A nanobody against a bacterial DUF1993 protein

The starting design is a 122-residue nanobody that lays its CDR3 loop across helices and loops of the target, a bacterial DUF1993 domain-containing protein.

Target sequence: MNRDIVAQFIKMLTNLDQCLAKAEAHAAAKKFNVENFFGDRLIVDMLPFSKQVLICCDSARAVVATASLSEPPVLGDDPKTMADLRAHVAKTLTYLQSKLDADFSQYASGHYYPYWAGGKGMDGHTCVHEYGIPNFYFHLTMTYALLRKAGVELGKGDYLGAINLQ

Starting design: QVQLQESGGGLVQAGGSLRLSCAKSGRNVSVLAMGWFRQAPGKEREFVAAIEFDDGNTNYADSVKGRFTILRDKGMNTAYLQMNSLEPEDTAVYYCAAVLSSFSGFGILLFWGQGTQVTVSS

Predicted structure:
Amino acid sequence: MNRDIVAQFIKMLTNLDQCLAKAEAHAAAKKFNVENFFGDRLIVDMLPFSKQVLICCDSARAVVATASLSEPPVLGDDPKTMADLRAHVAKTLTYLQSKLDADFSQYASGHYYPYWAGGKGMDGHTCVHEYGIPNFYFHLTMTYALLRKAGVELGKGDYLGAINLQ
Amino acid sequence: QVQLQESGGGLVQAGGSLRLSCAKSGRNVSVLAMGWFRQAPGKEREFVAAIEFDDGNTNYADSVKGRFTILRDKGMNTAYLQMNSLEPEDTAVYYCAAVLSSFSGFGILLFWGQGTQVTVSS
């Protein structure tokens, strides 16, 4: 865990915000309520689009806070609209930017307890690398997939963003 | 931000009882789950009990089963640990920890109280 992983979270959430902007433009162009995306689901028993965005953001904040041996910020919002989701992404980006130069040298010795694990835990390396980072990308991919399923004109380039080619 | 405040610690004779409480305050976000952990001097922190606020499901460490009961008041964002039949080996600093609803998909106990001392004399 280092500055580069934080920078990658910033890049990927910036890309997500661009995808959300495209969703808004799509709804305007097609003349439907943009809030129809908010509750959309891949299938009936999976979490809705809004929760996919929120868990993605929460995972980024929790990973970076865990890796810097601090509590993650609670943003105090209660998003109800697509615009509220973009604001939540923006607040998350502000926090992540503030942590680019944080000390990530000591997190591996931490010990973390999922509430569902009956008292079993994991060290900081497992919490960050096996749990938190994969969880971030899982929910990020779900947000992309749900917008693409709903007809927003997205491609892999919208997900990946600019890549430094040499 | 969010704060967890433990109370109810103290000195008690072996065989006695104490009731700990942990209340969440600060930002308007609900509690999904709370747990209690303890740490005796020179030992690693160990799990004691946990409760899920929505369904009331509980888990206990084997060392406290039948003696300790964890309860919640969902409306007050508060958990209680009723500790009966206390033994000198229960002497430790007791910490509460929480998962907040805004981190439900992450599910790790990331918010911790300052701890309350429980001392059980023989």

Residues are numbered sequentially along each chain, not by an antibody scheme. All structures and binding outcomes here are computed, and none has been checked by experiment.

In CDR3, the binder's F103 and F106 rest against the target's helices, which share A62 as a contact point. The binder's G107 and L109 form backbone hydrogen bonds with target Y115 and Y113, while I108 between them nestles among nearby side chains. The binder's F111, CDR1 and N-terminus gather around the target loop carrying P72 and V74. Each step mutates the best design so far and is compared with it.

1. Does the variant with F103E and F111I bind more tightly than the starting design? No, it is predicted to bind far less tightly. The binder's F103 lies against target D58, R61, A62 and P72, and its F111 against target E71, P72 and V74. The variant has no reliable placement on the target. Losing both aromatic rings plausibly removes too much nonpolar contact, but their separate effects are unknown. Neither mutation is kept.

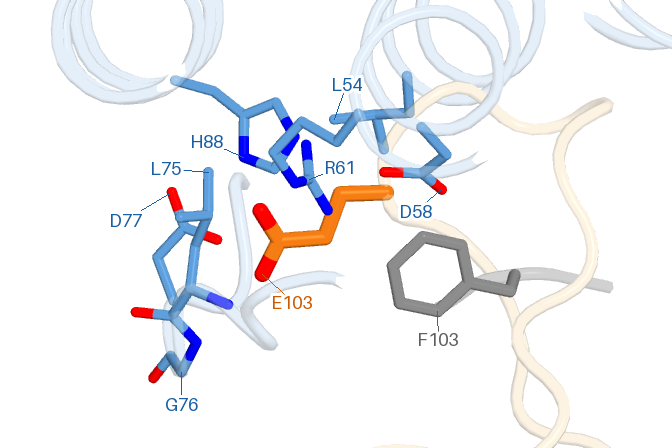
F103E, laid onto the earlier pose near target D58, R61 and D77, with the old side chain gray, the new one orange and target residues blue. Dashes in these pictures mark polar contacts in a single prediction; the text counts only contacts that most of the models share.

2. Would I regret ordering G107D, as far as binding goes? Not really; predicted binding is about the same. The aspartate preserves this CDR3 position's backbone hydrogen bond with target Y115, touches Y115 and W116, and hydrogen-bonds to W116. The binder's G105 also gains a backbone hydrogen bond to target N135, and its L109 reaches target Y115. These additions bring no clear benefit, and glycine stays.

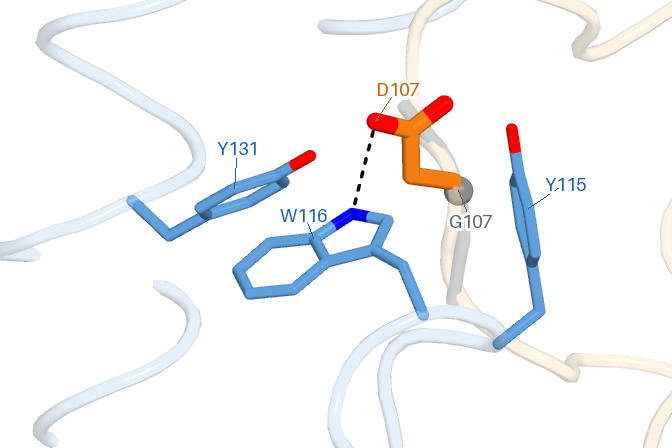
G107D beside target Y115, W116 and Y131.

3. Which way do S101Y and F111V together shift affinity? Downward; predicted affinity drops sharply. The binder's S101 has no lasting contact with the target, whereas F111 covers target E71, P72 and V74. No dependable pose emerges for the variant. Shrinking F111 is a feature shared with step 1, which suggests the ring matters, though each time a second mutation could be responsible. Both mutations are dropped.

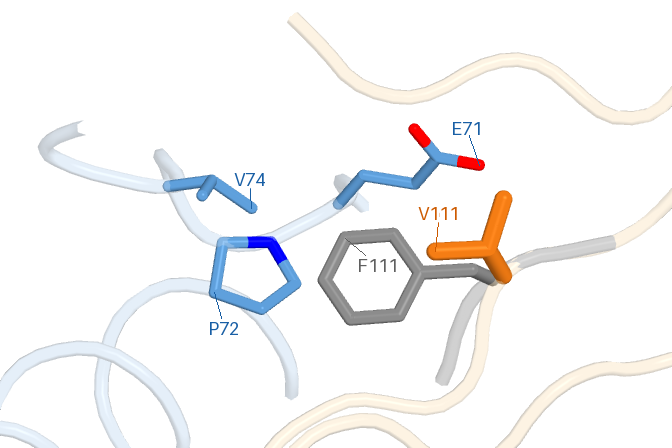
F111V, laid onto the earlier pose by target E71, P72 and V74.

4. Do F106Y and I108E give a tighter binder than the best design so far? No, a much weaker one is predicted, with no trustworthy pose. The binder's F106 sits among target S59, A62, V63, Y131 and G132, and its I108 among target Y112, Y113, P114, M122 and Y131. Both settings are largely nonpolar, so burying a hydroxyl or a charge there is probably costly. The pair is discarded without showing which does more harm.

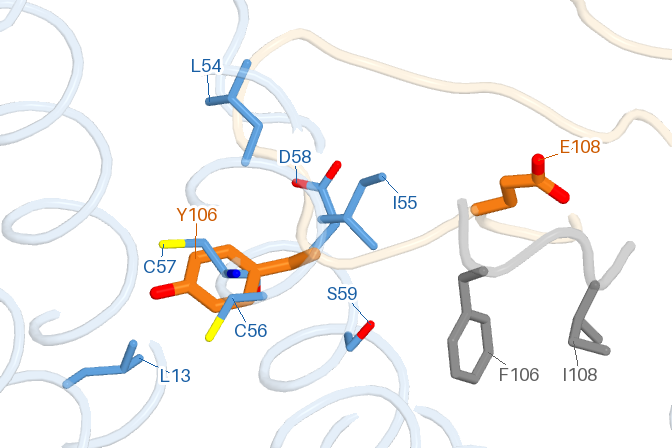
F106Y and I108E, laid onto the earlier pose, with target I55, D58 and S59 among the residues drawn.

5. Is L100G an order I would regret? Probably; predicted binding gets much worse. The binder's L100, in CDR3, only grazes target V74, yet the glycine variant finds no convincing position. So small a contact does not explain the loss. Leucine may help hold the loop in shape, whereas glycine removes that support and frees the backbone. L100 stays.

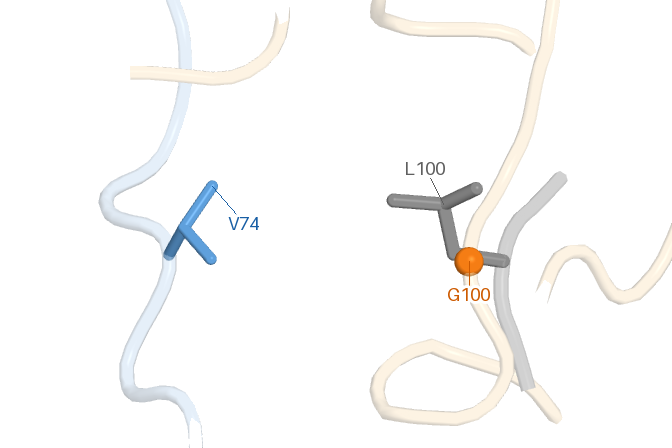
L100G near target V74.

6. In which direction do F103D and G107M move affinity? Downward, and by a large predicted margin. The binder's F103 ring, which lies on target D58, R61, A62 and P72, becomes a short acid, and G107, backbone-bonded to target Y115, acquires a long side chain. The complex can no longer be modelled with confidence. As in step 1, an acid at 103 accompanies the loss, but the methionine may contribute too. Neither is carried forward.

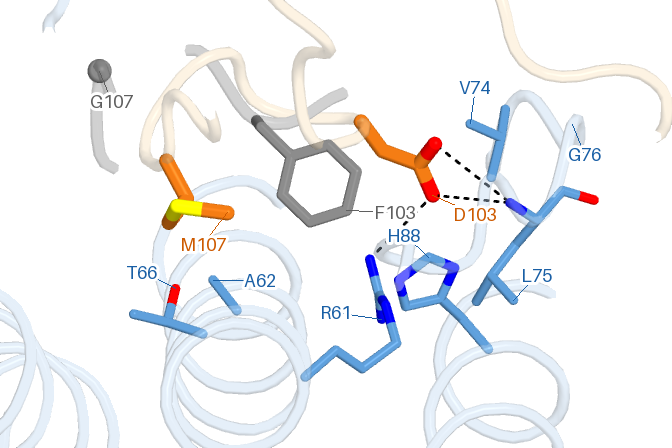
F103D and G107M, with target R61, A62, V74 and L75 among the residues drawn.

7. Does the G107S variant hold the target more tightly than the best design so far? No, its predicted hold is far weaker. Glycine here makes a backbone hydrogen bond with target Y115, and with serine there is no reliable pose to inspect. Size alone cannot be the reason, since the larger aspartate is tolerated in step 2. The contacts leave this result unexplained, and G107 remains.

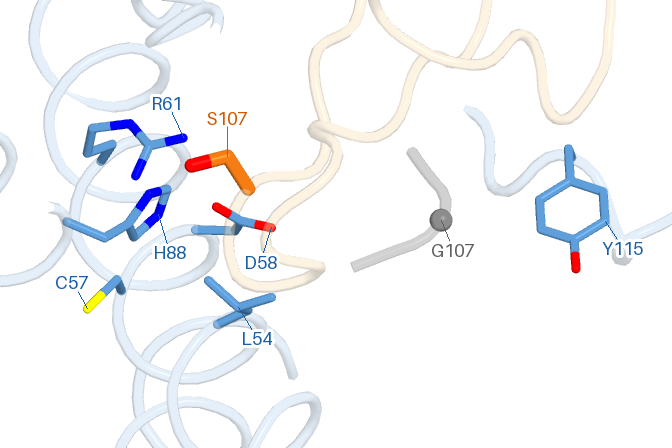
G107S, laid onto the earlier pose, with target D58, R61 and Y115 among the residues drawn.

8. Would I regret ordering L32E with S101T? Not really; binding is predicted to stay about level. In CDR1, the binder's L32 touches target Y115 and the glutamate gives up that contact, while the binder's L109 picks up contact with the same tyrosine. Neither serine nor threonine at 101 steadily touches the target. The L32 contact may be dispensable or compensated for. The starting design remains the best so far.

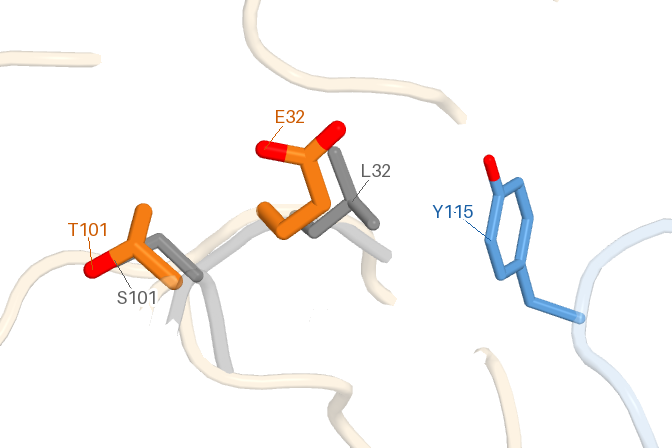
L32E and S101T, with target Y115.

9. Which way does S101E alone shift affinity? Upward; predicted affinity rises. Like the serine, the glutamate in CDR3 has no persistent target contact. The binder's G105 gains a backbone hydrogen bond to target N135, but that bond also appears in step 2 without a benefit, so the contacts do not fully explain the gain. An effect on loop shape or longer-range electrostatics is possible. S101E is carried forward.

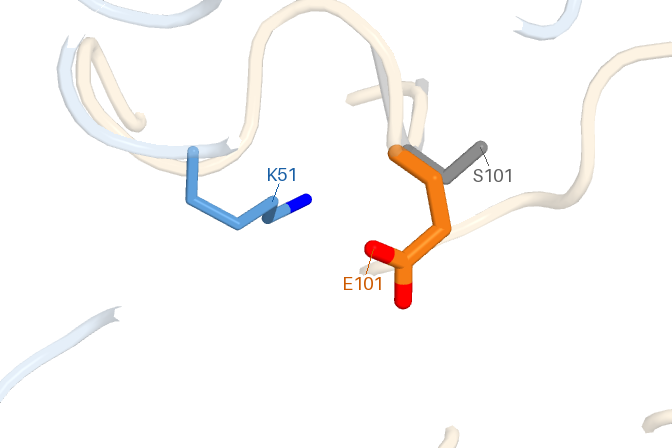
S101E with target K51.

10. Does adding G105D and I108M tighten binding over the S101E design? No, binding is predicted to be far looser, and the variant lacks a credible pose. The binder's G105 offers its backbone to target N135, and I108 fits against target Y112, Y113, P114, M122 and Y131. Aspartate may crowd or bury a charge beside the helix, and the longer, unbranched methionine may fit poorly. Either could account for the result, and both are dropped.

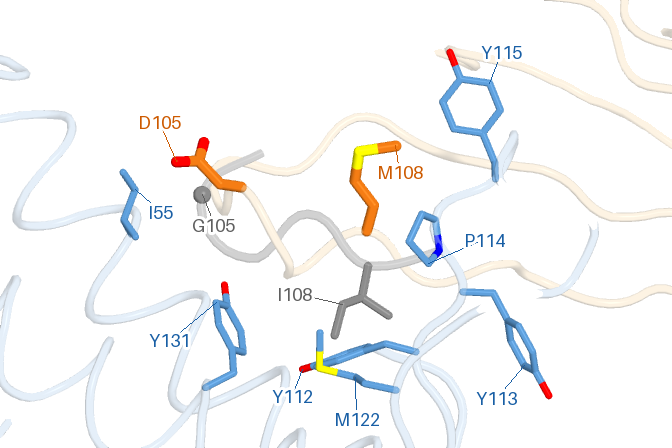
I108M and G105D, with target I55, Y112, P114, M122 and Y131 among the residues drawn.

11. Is L109F something I would regret ordering? No, it improves predicted binding. The binder's L109 touches target Y113 and shares a backbone hydrogen bond with it. Phenylalanine preserves both and also reaches target Y115. Leucine reaches Y115 in steps 2 and 8 without a net gain, so the advantage probably lies in how well a broad ring fits against the tyrosines. L109F joins S101E in the best design so far.

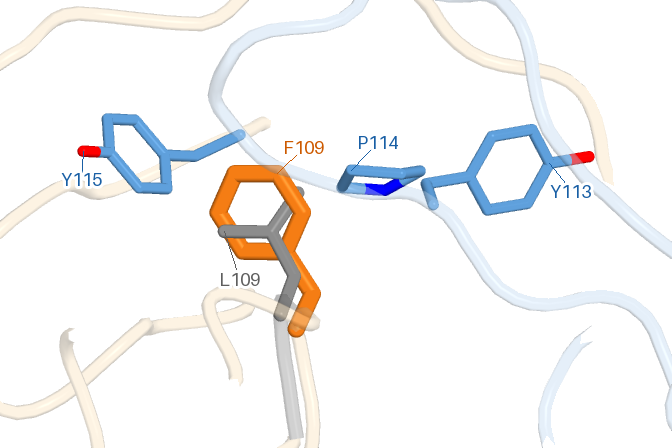
L109F by target Y113, P114 and Y115.

12. In which direction does F53W push affinity? Neither; predicted affinity is about unchanged. This CDR2 position makes no sustained contact with the target as phenylalanine or as tryptophan, so the larger ring apparently has nothing to engage. F53 stays.

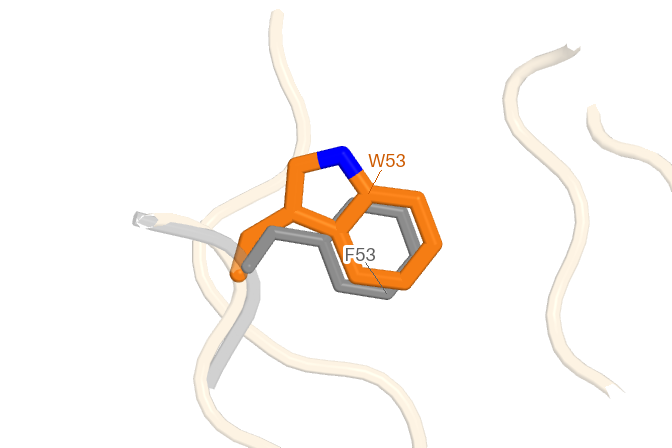
F53W, with no target residue close enough to be drawn.

13. Does the G107I variant bind more tightly than the best design so far? No, it is predicted to bind less tightly. Isoleucine keeps the backbone hydrogen bond with target Y115 and adds contact with target P114, Y115, W116 and Y131. Its neighbors change, however: the binder's F106 loses its backbone hydrogen bond to target Y131, which G105 takes up, and I108 loses contact with target P114. The new side chain seems to gain its contacts by disturbing the loop's fit. Glycine is retained.

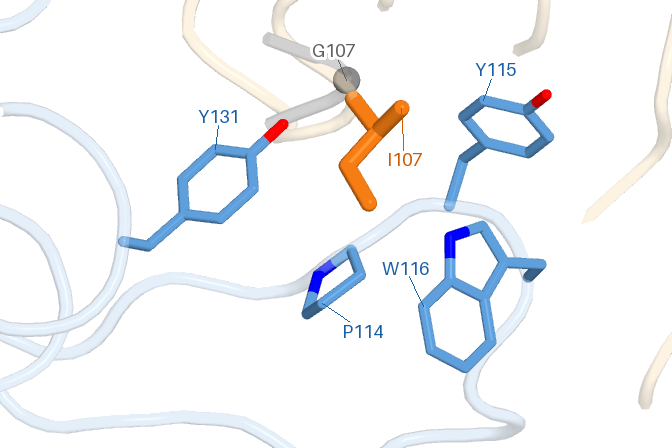
G107I among target P114, Y115, W116 and Y131.

14. Would I regret ordering S102E with I108V? No, predicted binding improves. The binder's S102 only brushes target D58 and V74. Glutamate forms a salt bridge with target R61, lies against V74 and L75, and hydrogen-bonds to the backbone of L75 and G76, though it also comes close to the like-charged D58 and D77. Valine at binder position 108 keeps contact with target Y112 and P114 but gives up Y113, M122 and Y131, and the binder's L100 settles onto target V74. The glutamate's new bonds are an appealing explanation, but neither mutation is tried alone. Both are carried forward.

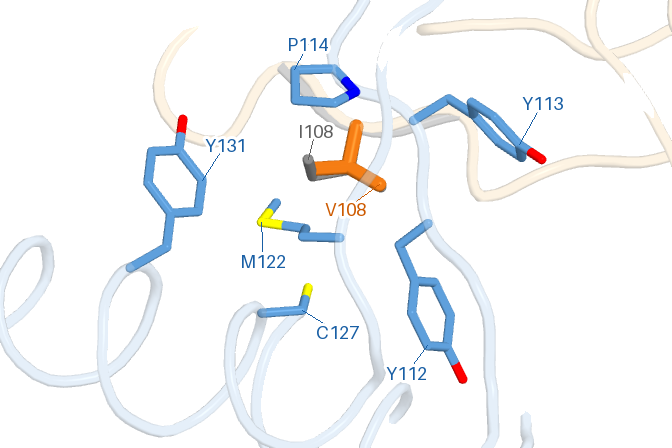
I108V with target Y112, Y113, P114, M122 and Y131.

15. Which way do R27I and G105A shift affinity? Neither way; predicted affinity stays about the same. In CDR1, the binder's R27 touches target V74 and L75 and hydrogen-bonds to their backbone, whereas isoleucine only touches V74 and G76. Alanine at binder position 105 meets target I55, and the backbone hydrogen bond moves from target N135 to Y131. Elsewhere, the binder's V2 and W112 gain contacts while its Q1, F106 and L110 lose some. The gains and losses may cancel, and neither mutation is kept.

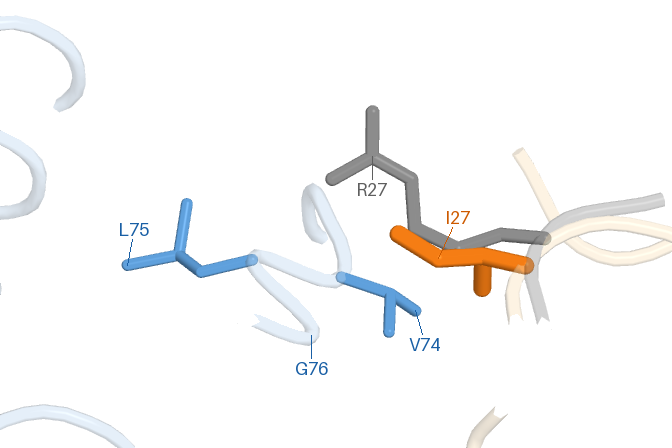
R27I beside target V74, L75 and G76.

The best design overall comes from step 14. It carries S101E, S102E, I108V and L109F, all in CDR3, has a confidently modelled interface, and is predicted to bind far better than the starting design.

Final design: QVQLQESGGGLVQAGGSLRLSCAKSGRNVSVLAMGWFRQAPGKEREFVAAIEFDDGNTNYADSVKGRFTILRDKGMNTAYLQMNSLEPEDTAVYYCAAVLEEFSGFGVFLFWGQGTQVTVSS

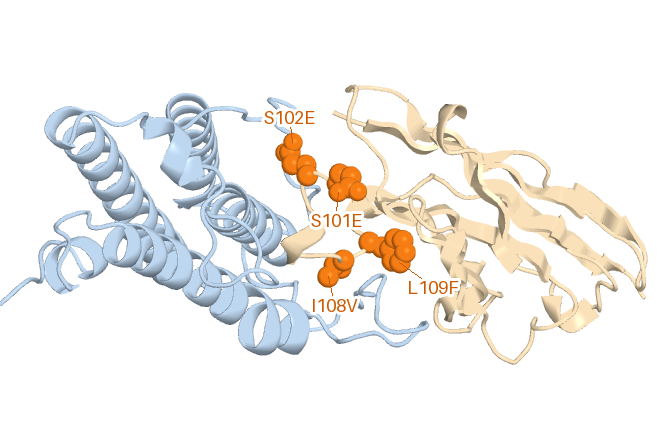
The whole final complex, with the target pale blue, the binder pale orange and the side chains that differ from the start as orange spheres.

What does this target want from a binder? The predictions favor a CDR3 that spreads nonpolar side chains over the target's helices and neighboring loops. The best design keeps phenylalanines at 103 and 106 against the helical surface around target A62, and at 111 against target P72 and V74. It pairs its backbone at 107 and 109 with target Y115 and Y113, with an aromatic ring favored at 109 and a compact branched side chain, valine or isoleucine, at 108. Glutamate is favored at 101, for unclear reasons, and at 102, alongside I108V, where it reaches target R61 and the backbone of L75 and G76.

The predictions argue against glycine at 100 and against serine or isoleucine at 107, where glycine is the safe choice and aspartate is tolerated. From paired mutations only, they also caution against acids at 103, 105 or 108, tyrosine at 106, methionine at 107 or 108, and smaller side chains at 111. The changes tried in CDR1 and CDR2 bring no net predicted benefit, and added contacts do not by themselves mean tighter predicted binding.